Engineer: The target is bacterial S-adenosylmethionine decarboxylase proenzyme: MAEDVQHKHLIVRAEVSEPPKDKLDTKIWMMELIENIGMKLLKGPYAEYVTKEGNKGVTCVAIIETSHLAMHVWDEVDPALLQLDVYTCGPLDPQLVFSAMQVWKPVKIEWKFLDREYNLKQLDANPFPSPGGP

The starting minibinder is: MSRYELIAAWAKKNPGNKRGRFILRRYYENQDGDPKSKAEALSGFRLSDFSPEELAEIEEIAKQ

In silico complex, binder last:
């Protein structure tokens, strides 16, 4: 039984060919991800679709027990740009996050996985070669 | 009915809708929970999240 607080942060920049746009579908996706990574949802998720030209896309954020998730999508470009933060106070398996993202058909995923307790230590990062080529 | 009860009732009438199936699963997982747990399980859903067609169905349920 792990009782120690952890400070794990997965930072993701992705290019996706089928981005989320619907607020409710996006909230449901985030709720399922929170369950699958073993965290407890405390507030939200909260989602909005920004309609201003040049900045269109869905944003979705959630407060989880002692941490957060945040996702932002820019869908005026194809593939769409997707930014995702998953910050947990416990263990985190990045593969669970990447698996959840497959519904959006990523063509490129860039990521860093950090232990933020001291020195923002990088535990792992985008493997070579990068998913989605060159 | 509360918002949570309206949304759950809508989900019960829409088992073929993937959004309804997810909502119904969360509802049953918390059916025997205390009032706070039930509210928190569905507290992330707002009526403004639903499509106009879905919202019309929810409004019809509210009249009953």
């Amino acid at each position: 039984m792990a009782e120690d607080v952890q400070h794990k942060h997965l930072i993701v920049r992705a290019e996706v060919s089928e981005p989320p746009k619907d607020k409710l579908d996006t909230k449901i996706w985030m709720m399922e991800l929170i369950e699958n990574i073993g965290m407890k949802l405390l507030k939200g998720p909260y989602a909005e679709y920004v309609t201003k030209e040049g900045n269109k896309g869905v944003t979705c954020v959630a407060i989880i027990e002692t941490s957060h998730l945040a996702m932002h999508v820019w869908d005026e470009v194809d593939p769409a740009l997707l930014q995702l933060d998953v910050y947990t106070c416990g263990p985190l398996d990045p593969q669970l996050v990447f698996s959840a993202m497959q519904v959006w058909k990523p063509v490129k995923i860039e990521w860093k996985f950090l232990d933020r307790e001291y020195n923002l230590k990088q535990l792992d990062a985008n493997p070579f070669p990068s998913p989605g080529g060159p | 009915m509360s918002r949570y009860e309206l949304i759950a009732a809508w989900a019960k009438k829409n088992p073929g809708n993937k959004r309804g199936r997810f909502i119904l699963r969360r509802y049953y997982e918390n059916q025997d929970g205390d009032p706070k747990s039930k509210a928190e399980a569905l507290s992330g859903f707002r009526l403004s999240d639903f499509s106009p067609e879905e919202l019309a169905e929810i409004e019809e349920i509210a009249k009953q």

Analyst: All structures and effects on binding here are computed estimates, with no experimental measurement behind them.

Engineer: Which way does affinity move with R26K/G44A/F50W in the binder?

Analyst: Upward, by prediction, so this design becomes the template. Each position keeps its role: K26 forms a salt bridge with target E35, the A44 backbone hydrogen-bonds to target K27, and W50 rests against target L24. Binder D49 shifts its packing from target K27 to K23 and gains a salt bridge there. That may contribute, but no single mutation can take the credit.

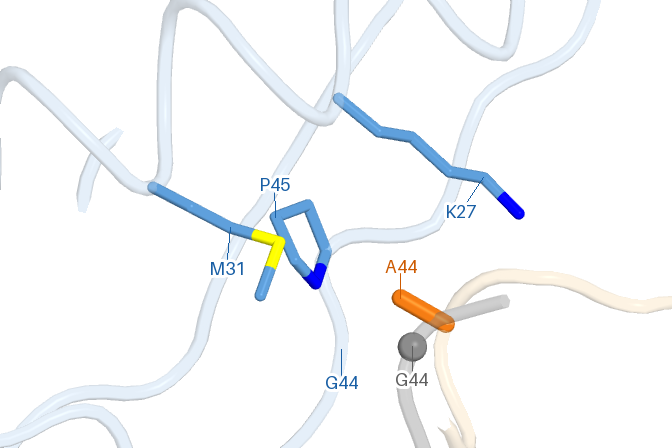
Binder G44A, with the old residue gray and the new one orange, near target K27, M31, G44 and P45 in blue. Dashes in these pictures mark polar contacts in a single prediction; only those that persist from model to model count as bonds in the text.

Engineer: Would R25M strengthen the binder's grip?

Analyst: No, the predicted grip is far weaker. Binder R25, in helix 2, pairs with target E35, and with methionine there is no reliable bound arrangement. Losing the positive charge beside that glutamate is a likely cause.

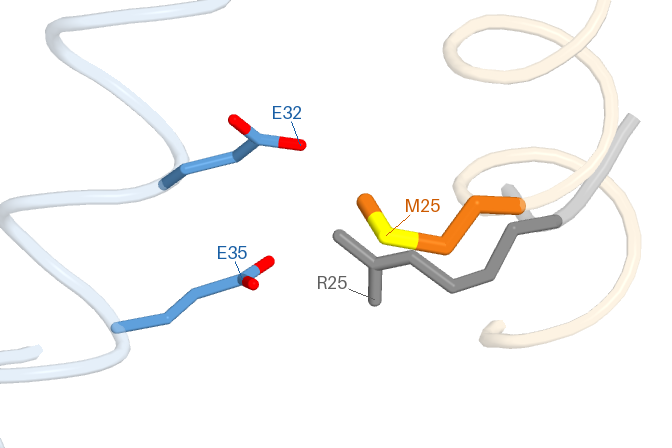
R25M overlaid on the template's pose, near target E32 and E35.

Engineer: Does R25N/A41R/R46K help or hurt?

Analyst: It hurts badly in the prediction, leaving the binder's placement uncertain. In the template, R25 pairs with target E35, A41 in helix 3 grazes target M31, and loop residue R46 bridges to target E48 close to the like-charged K27. Removing the charge at 25 again could be enough to explain the loss.

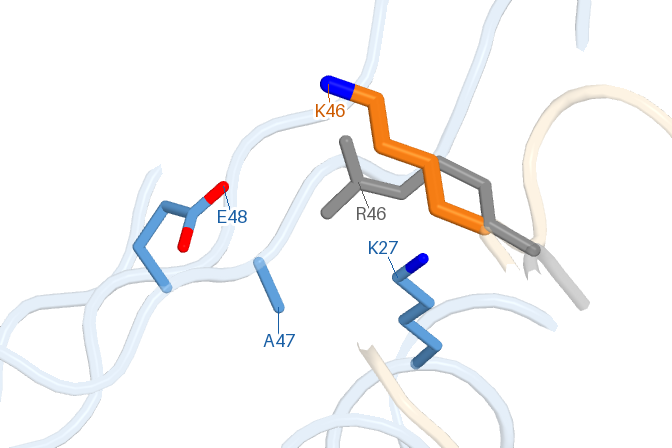
R46K overlaid on the template's pose, near target K27, A47 and E48.

Engineer: Where does affinity go with R19L/F45K/R46K?

Analyst: Sharply downward, as modeled, with no dependable complex. Binder R19, in helix 2, forms salt bridges with target D22 and D25 while lying against L24 and I28; leucine cannot supply that charge. F45K puts a charge where a loop phenylalanine covers target L24, I28 and M31. Either could be costly, and the effect of R46K cannot be separated.

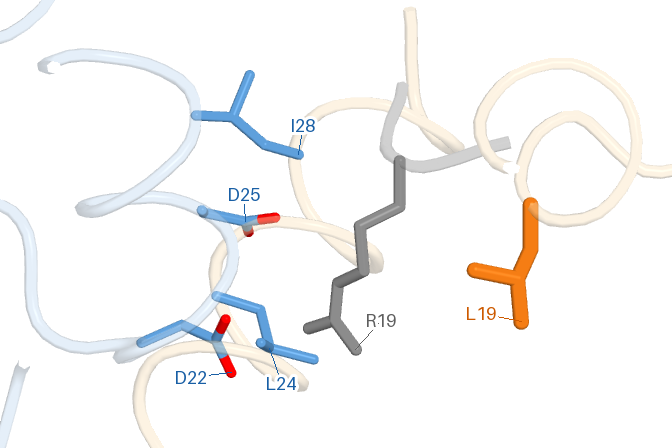
R19L overlaid on the template's pose, near target D22, L24, D25 and I28.

Engineer: Would F22Y/R25Y/F45I tighten binding?

Analyst: No, binding is expected to be much weaker, and no clear binding mode emerges. Binder F22 sits against target I28, M31 and E32, where an added hydroxyl may fit poorly. The design also removes R25's charge beside target E35 and replaces the flat F45 ring with a branched side chain.

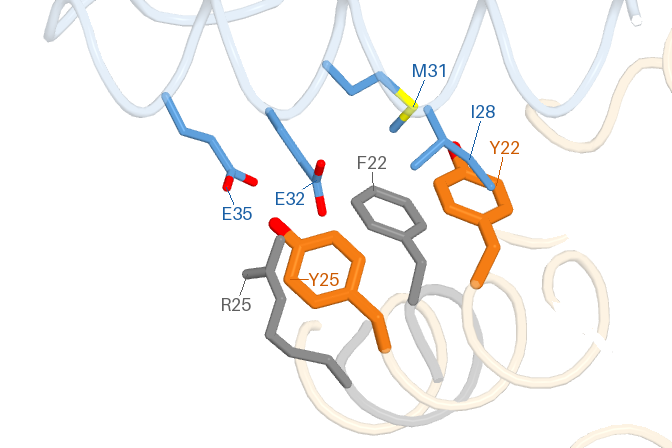
F22Y/R25Y overlaid on the template's pose, near target I28, M31, E32 and E35.

Engineer: Is K26A/F45D/D49E a help or a hindrance?

Analyst: A major hindrance to predicted binding, with the new contacts unresolved. Alanine cannot keep K26's salt bridge to target E35, and aspartate brings charge to the hydrophobic patch under F45. D49E lengthens a side chain that pairs with target K23 and K27. Any of these could contribute.

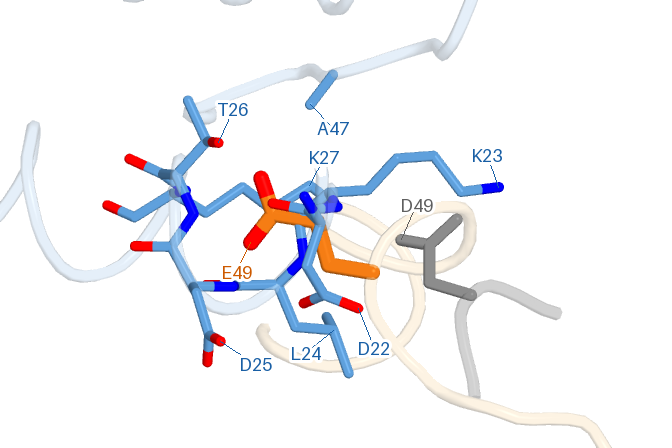
D49E overlaid on the template's pose, with nearby target residues including K23, L24 and K27.

Engineer: In which direction does S2A/R46W take affinity?

Analyst: Far downward, by prediction, and the binder finds no convincing placement. Binder S2 is a loop residue without steady target contact. Tryptophan at 46 adds bulk and cannot form arginine's salt bridge to target E48, but this pair does not reveal which mutation matters.

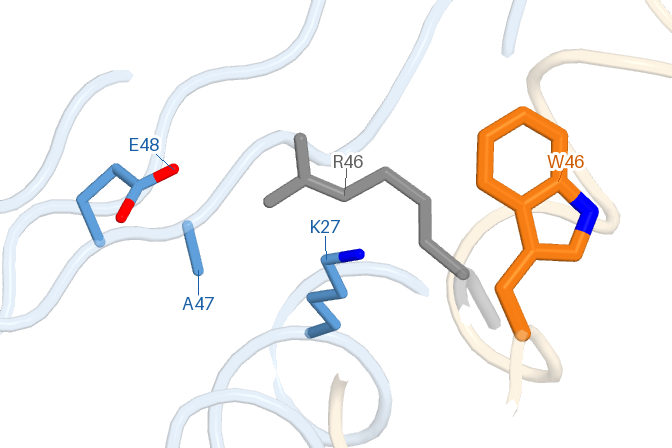
R46W near target K27, A47 and E48.

Engineer: Would F22L give a firmer hold?

Analyst: No, the modeled hold is far weaker, with no trustworthy pose. Leucine is still hydrophobic, so the surface formed by target I28, M31 and E32 seems to need the size or flat shape of phenylalanine as well.

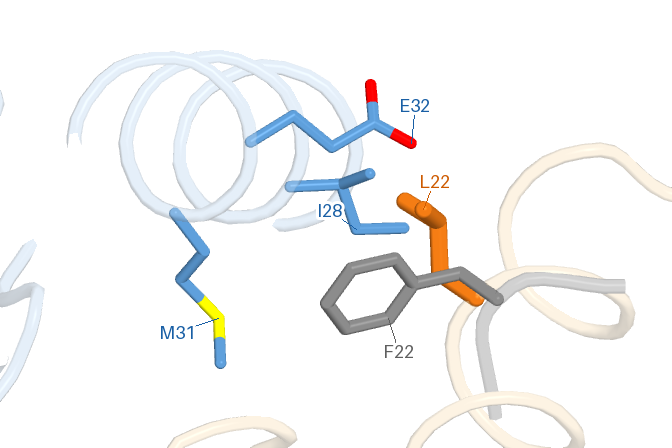
F22L overlaid on the template's pose, near target I28, M31 and E32.

Engineer: Does R19Q/F22L/D49N help or hurt?

Analyst: It hurts predicted binding greatly, and the complex is poorly defined. F22L already does that alone. The two amides also remove charges that pair binder R19 with target D22 and D25, and binder D49 with target K23 and K27, though any added cost is hidden.

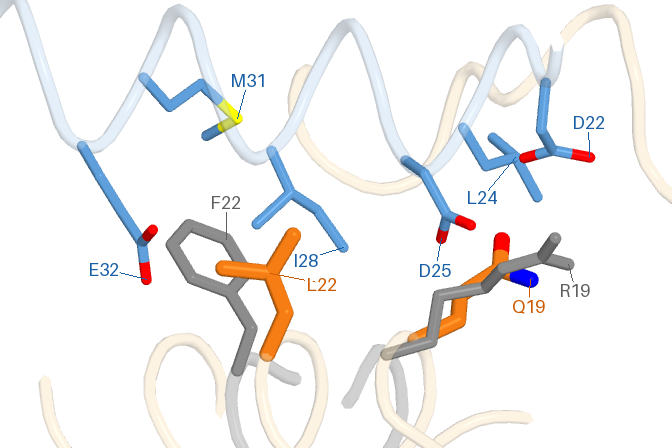
R19Q/F22L overlaid on the template's pose, near target D22, L24, D25, I28, M31 and E32.

Engineer: How does affinity move with S2A alone?

Analyst: Steeply downward in the prediction, with no reliable placement. Binder S2 has no steady target contact to lose, so contacts do not explain this. It also means the S2A/R46W loss cannot be pinned on tryptophan.

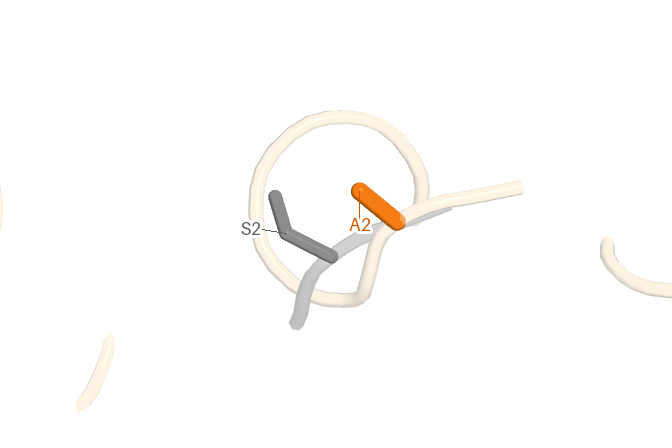
S2A overlaid on the template's pose, with no target residue close enough to draw.

Engineer: Would K26L/W50M strengthen the interaction?

Analyst: No, it is computed to be much weaker, and its geometry is uncertain. Leucine cannot replace K26's charge beside target E35, while methionine substitutes a flexible chain for the ring against target L24. Either loss could be responsible.

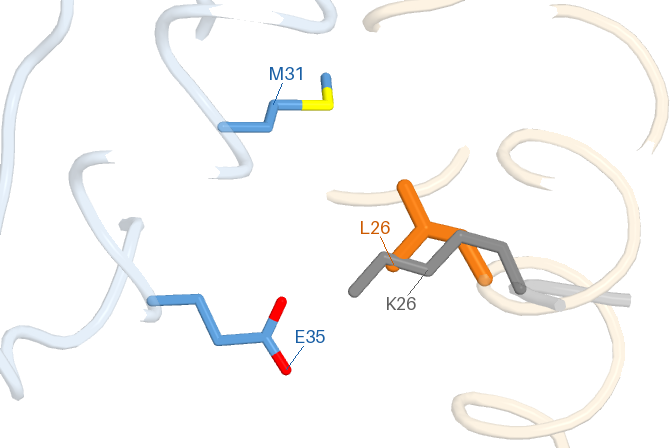
K26L near target M31 and E35.

Engineer: Does R46N/W50F help or harm binding?

Analyst: It helps, by prediction, and this design becomes the template. N46 gives up the salt bridge to target E48 and only brushes K27, but it removes a positive charge beside that lysine, which may relieve repulsion. Position 50 returns to phenylalanine, still against target L24.

Elsewhere, binder A44 gains packing with target M31, F45 loses touch with target I28, and D49 leaves target K23 to settle against K27. The bridges to K23 and E48 thus appear dispensable, though neither mutation can be credited alone.

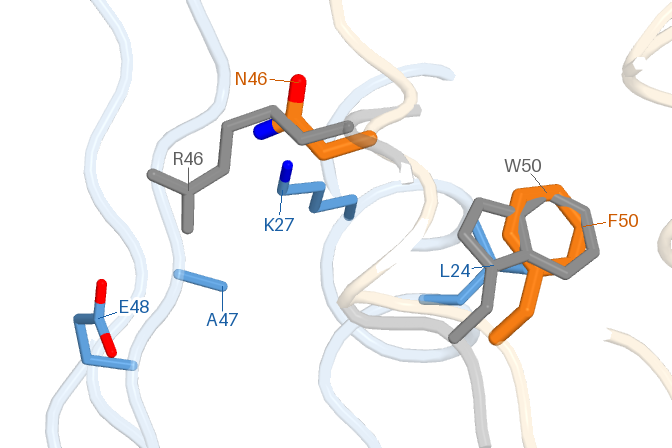
R46N/W50F near target L24, K27, A47 and E48.

Engineer: Which way does R19Y/R25H send affinity?

Analyst: A long way down, as modeled, without a credible bound structure. Binder R19 pairs with target D22 and D25, and R25 with target E35. Tyrosine is neutral and histidine mostly so, which probably leaves these acidic sites less well matched.

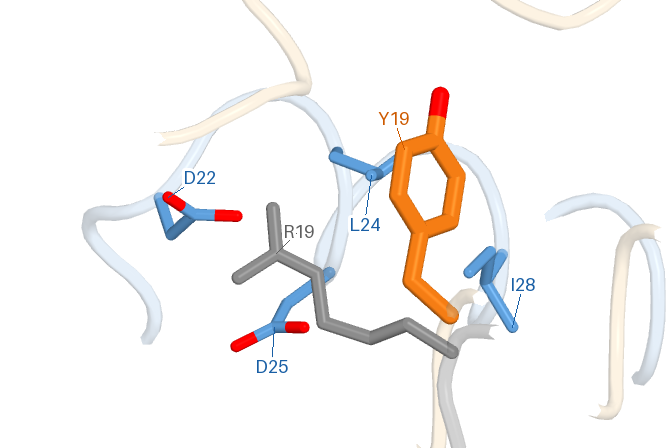
R19Y overlaid on the template's pose, near target D22, L24, D25 and I28.

Engineer: Would R19L/F22Y/F45Q improve the grip?

Analyst: No, the expected grip is far weaker, and the new contacts cannot be assigned. Leucine forfeits R19's salt bridges, tyrosine adds a hydroxyl near target I28 and M31, and glutamine replaces the ring on target L24 and M31 with a polar group. Both charge pairing and packing may suffer.

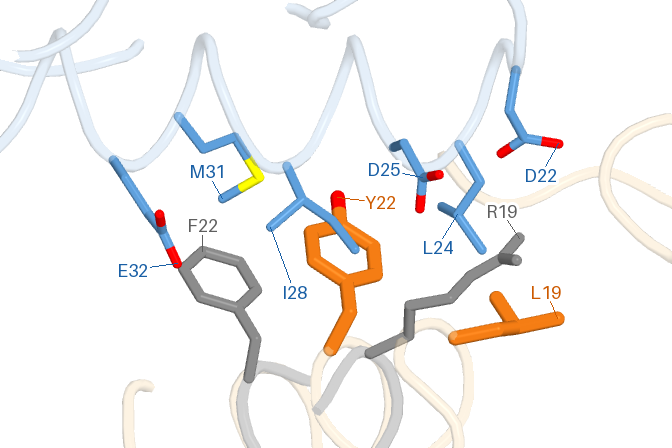
R19L/F22Y near target D22, L24, D25, I28, M31 and E32.

Engineer: Does F22H/F45M/D49Q help or hurt?

Analyst: It hurts severely in the prediction, leaving no settled pose. Both phenylalanines touching target M31 are replaced, one by a smaller polar ring and one by a flexible chain. Glutamine also lacks the charge that pairs D49 with target K27. Their separate costs are unknown.

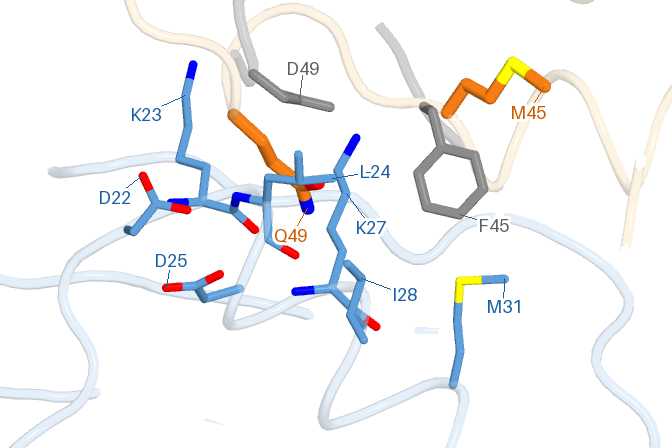
F45M/D49Q overlaid on the template's pose, with nearby target residues including L24, K27, I28 and M31.

Engineer: What happens to affinity with R25K/A44D/N46Q?

Analyst: Predicted affinity falls sharply, although the contacts largely persist. K25 still pairs with target E35, and Q46 still only skims target K27. Binder D44 keeps the backbone hydrogen bond to K27 but packs against target G44 instead of M31. Trading a small hydrophobic contact for a carboxylate may be costly, or lysine may substitute poorly for arginine.

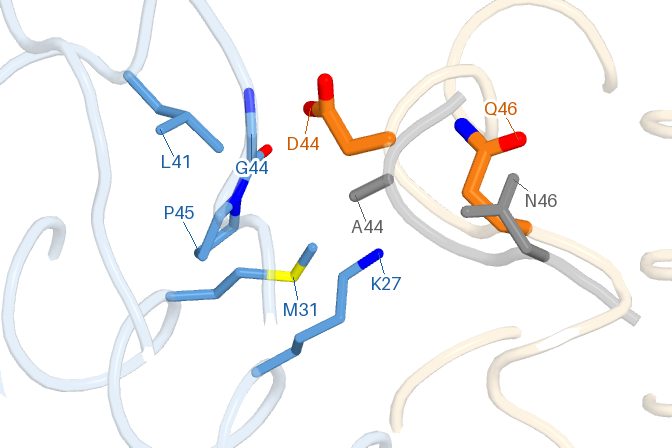
A44D/N46Q near target K27, M31, L41, G44 and P45.

Engineer: Would S2A strengthen binding on the current template?

Analyst: Yes, predicted binding strengthens, and the mutation is kept. Neither serine nor alanine makes steady target contact, so the interface offers no explanation. The same mutation is strongly unfavorable before R46N/W50F, suggesting dependence on the surrounding sequence or variability in the prediction.

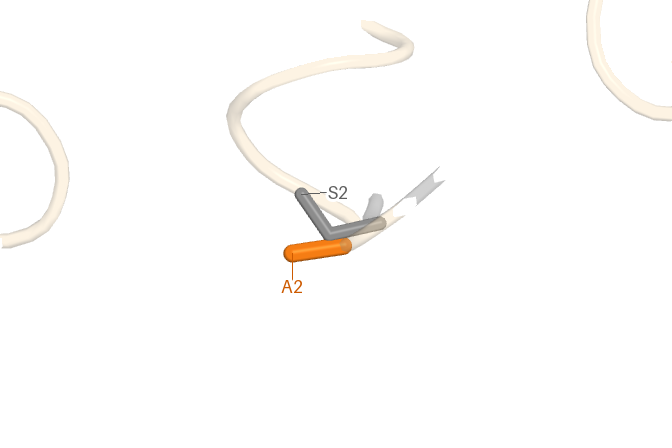
S2A, with no target residue close enough to draw.

Engineer: Which design is best overall?

Analyst: The one carrying S2A/R26K/G44A/R46N, predicted to bind far better than the start and with a confidently modeled interface: MARYELIAAWAKKNPGNKRGRFILRKYYENQDGDPKSKAEALSAFNLSDFSPEELAEIEEIAKQ

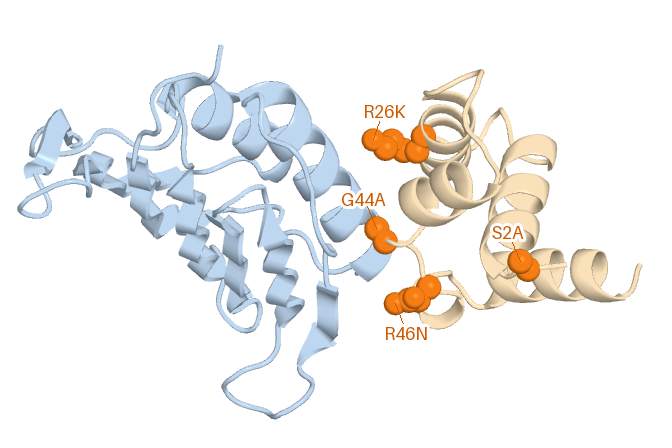
The whole final complex, with the target pale blue, the binder pale orange and side chains that differ from the start as orange spheres.

Engineer: What does this target want from a binder?

Analyst: The predictions favor covering the hydrophobic helix face at target L24, I28 and M31 while pairing with the charges around it. On binder helix 2, that means arginine at 19 for target D22 and D25, phenylalanine at 22 for the hydrophobic face, and arginine at 25 plus a positive side chain at 26 for target E35. Single mutations support F22 and R25; the other interface preferences are inferred from contacts and combined changes.

In the binder's loop, the favored pattern is a small alanine at 44 with its backbone bonded to target K27, phenylalanine at 45 on target L24 and M31, aspartate at 49 for K27, and an aromatic ring at 50 on L24. Neutral asparagine at 46 does well together with F50.

The predictions argue against neutralizing helix 2's positive contacts, shrinking F22, or putting charged side chains at 44 or 45. Even a mutation outside the interface needs rechecking whenever the template changes.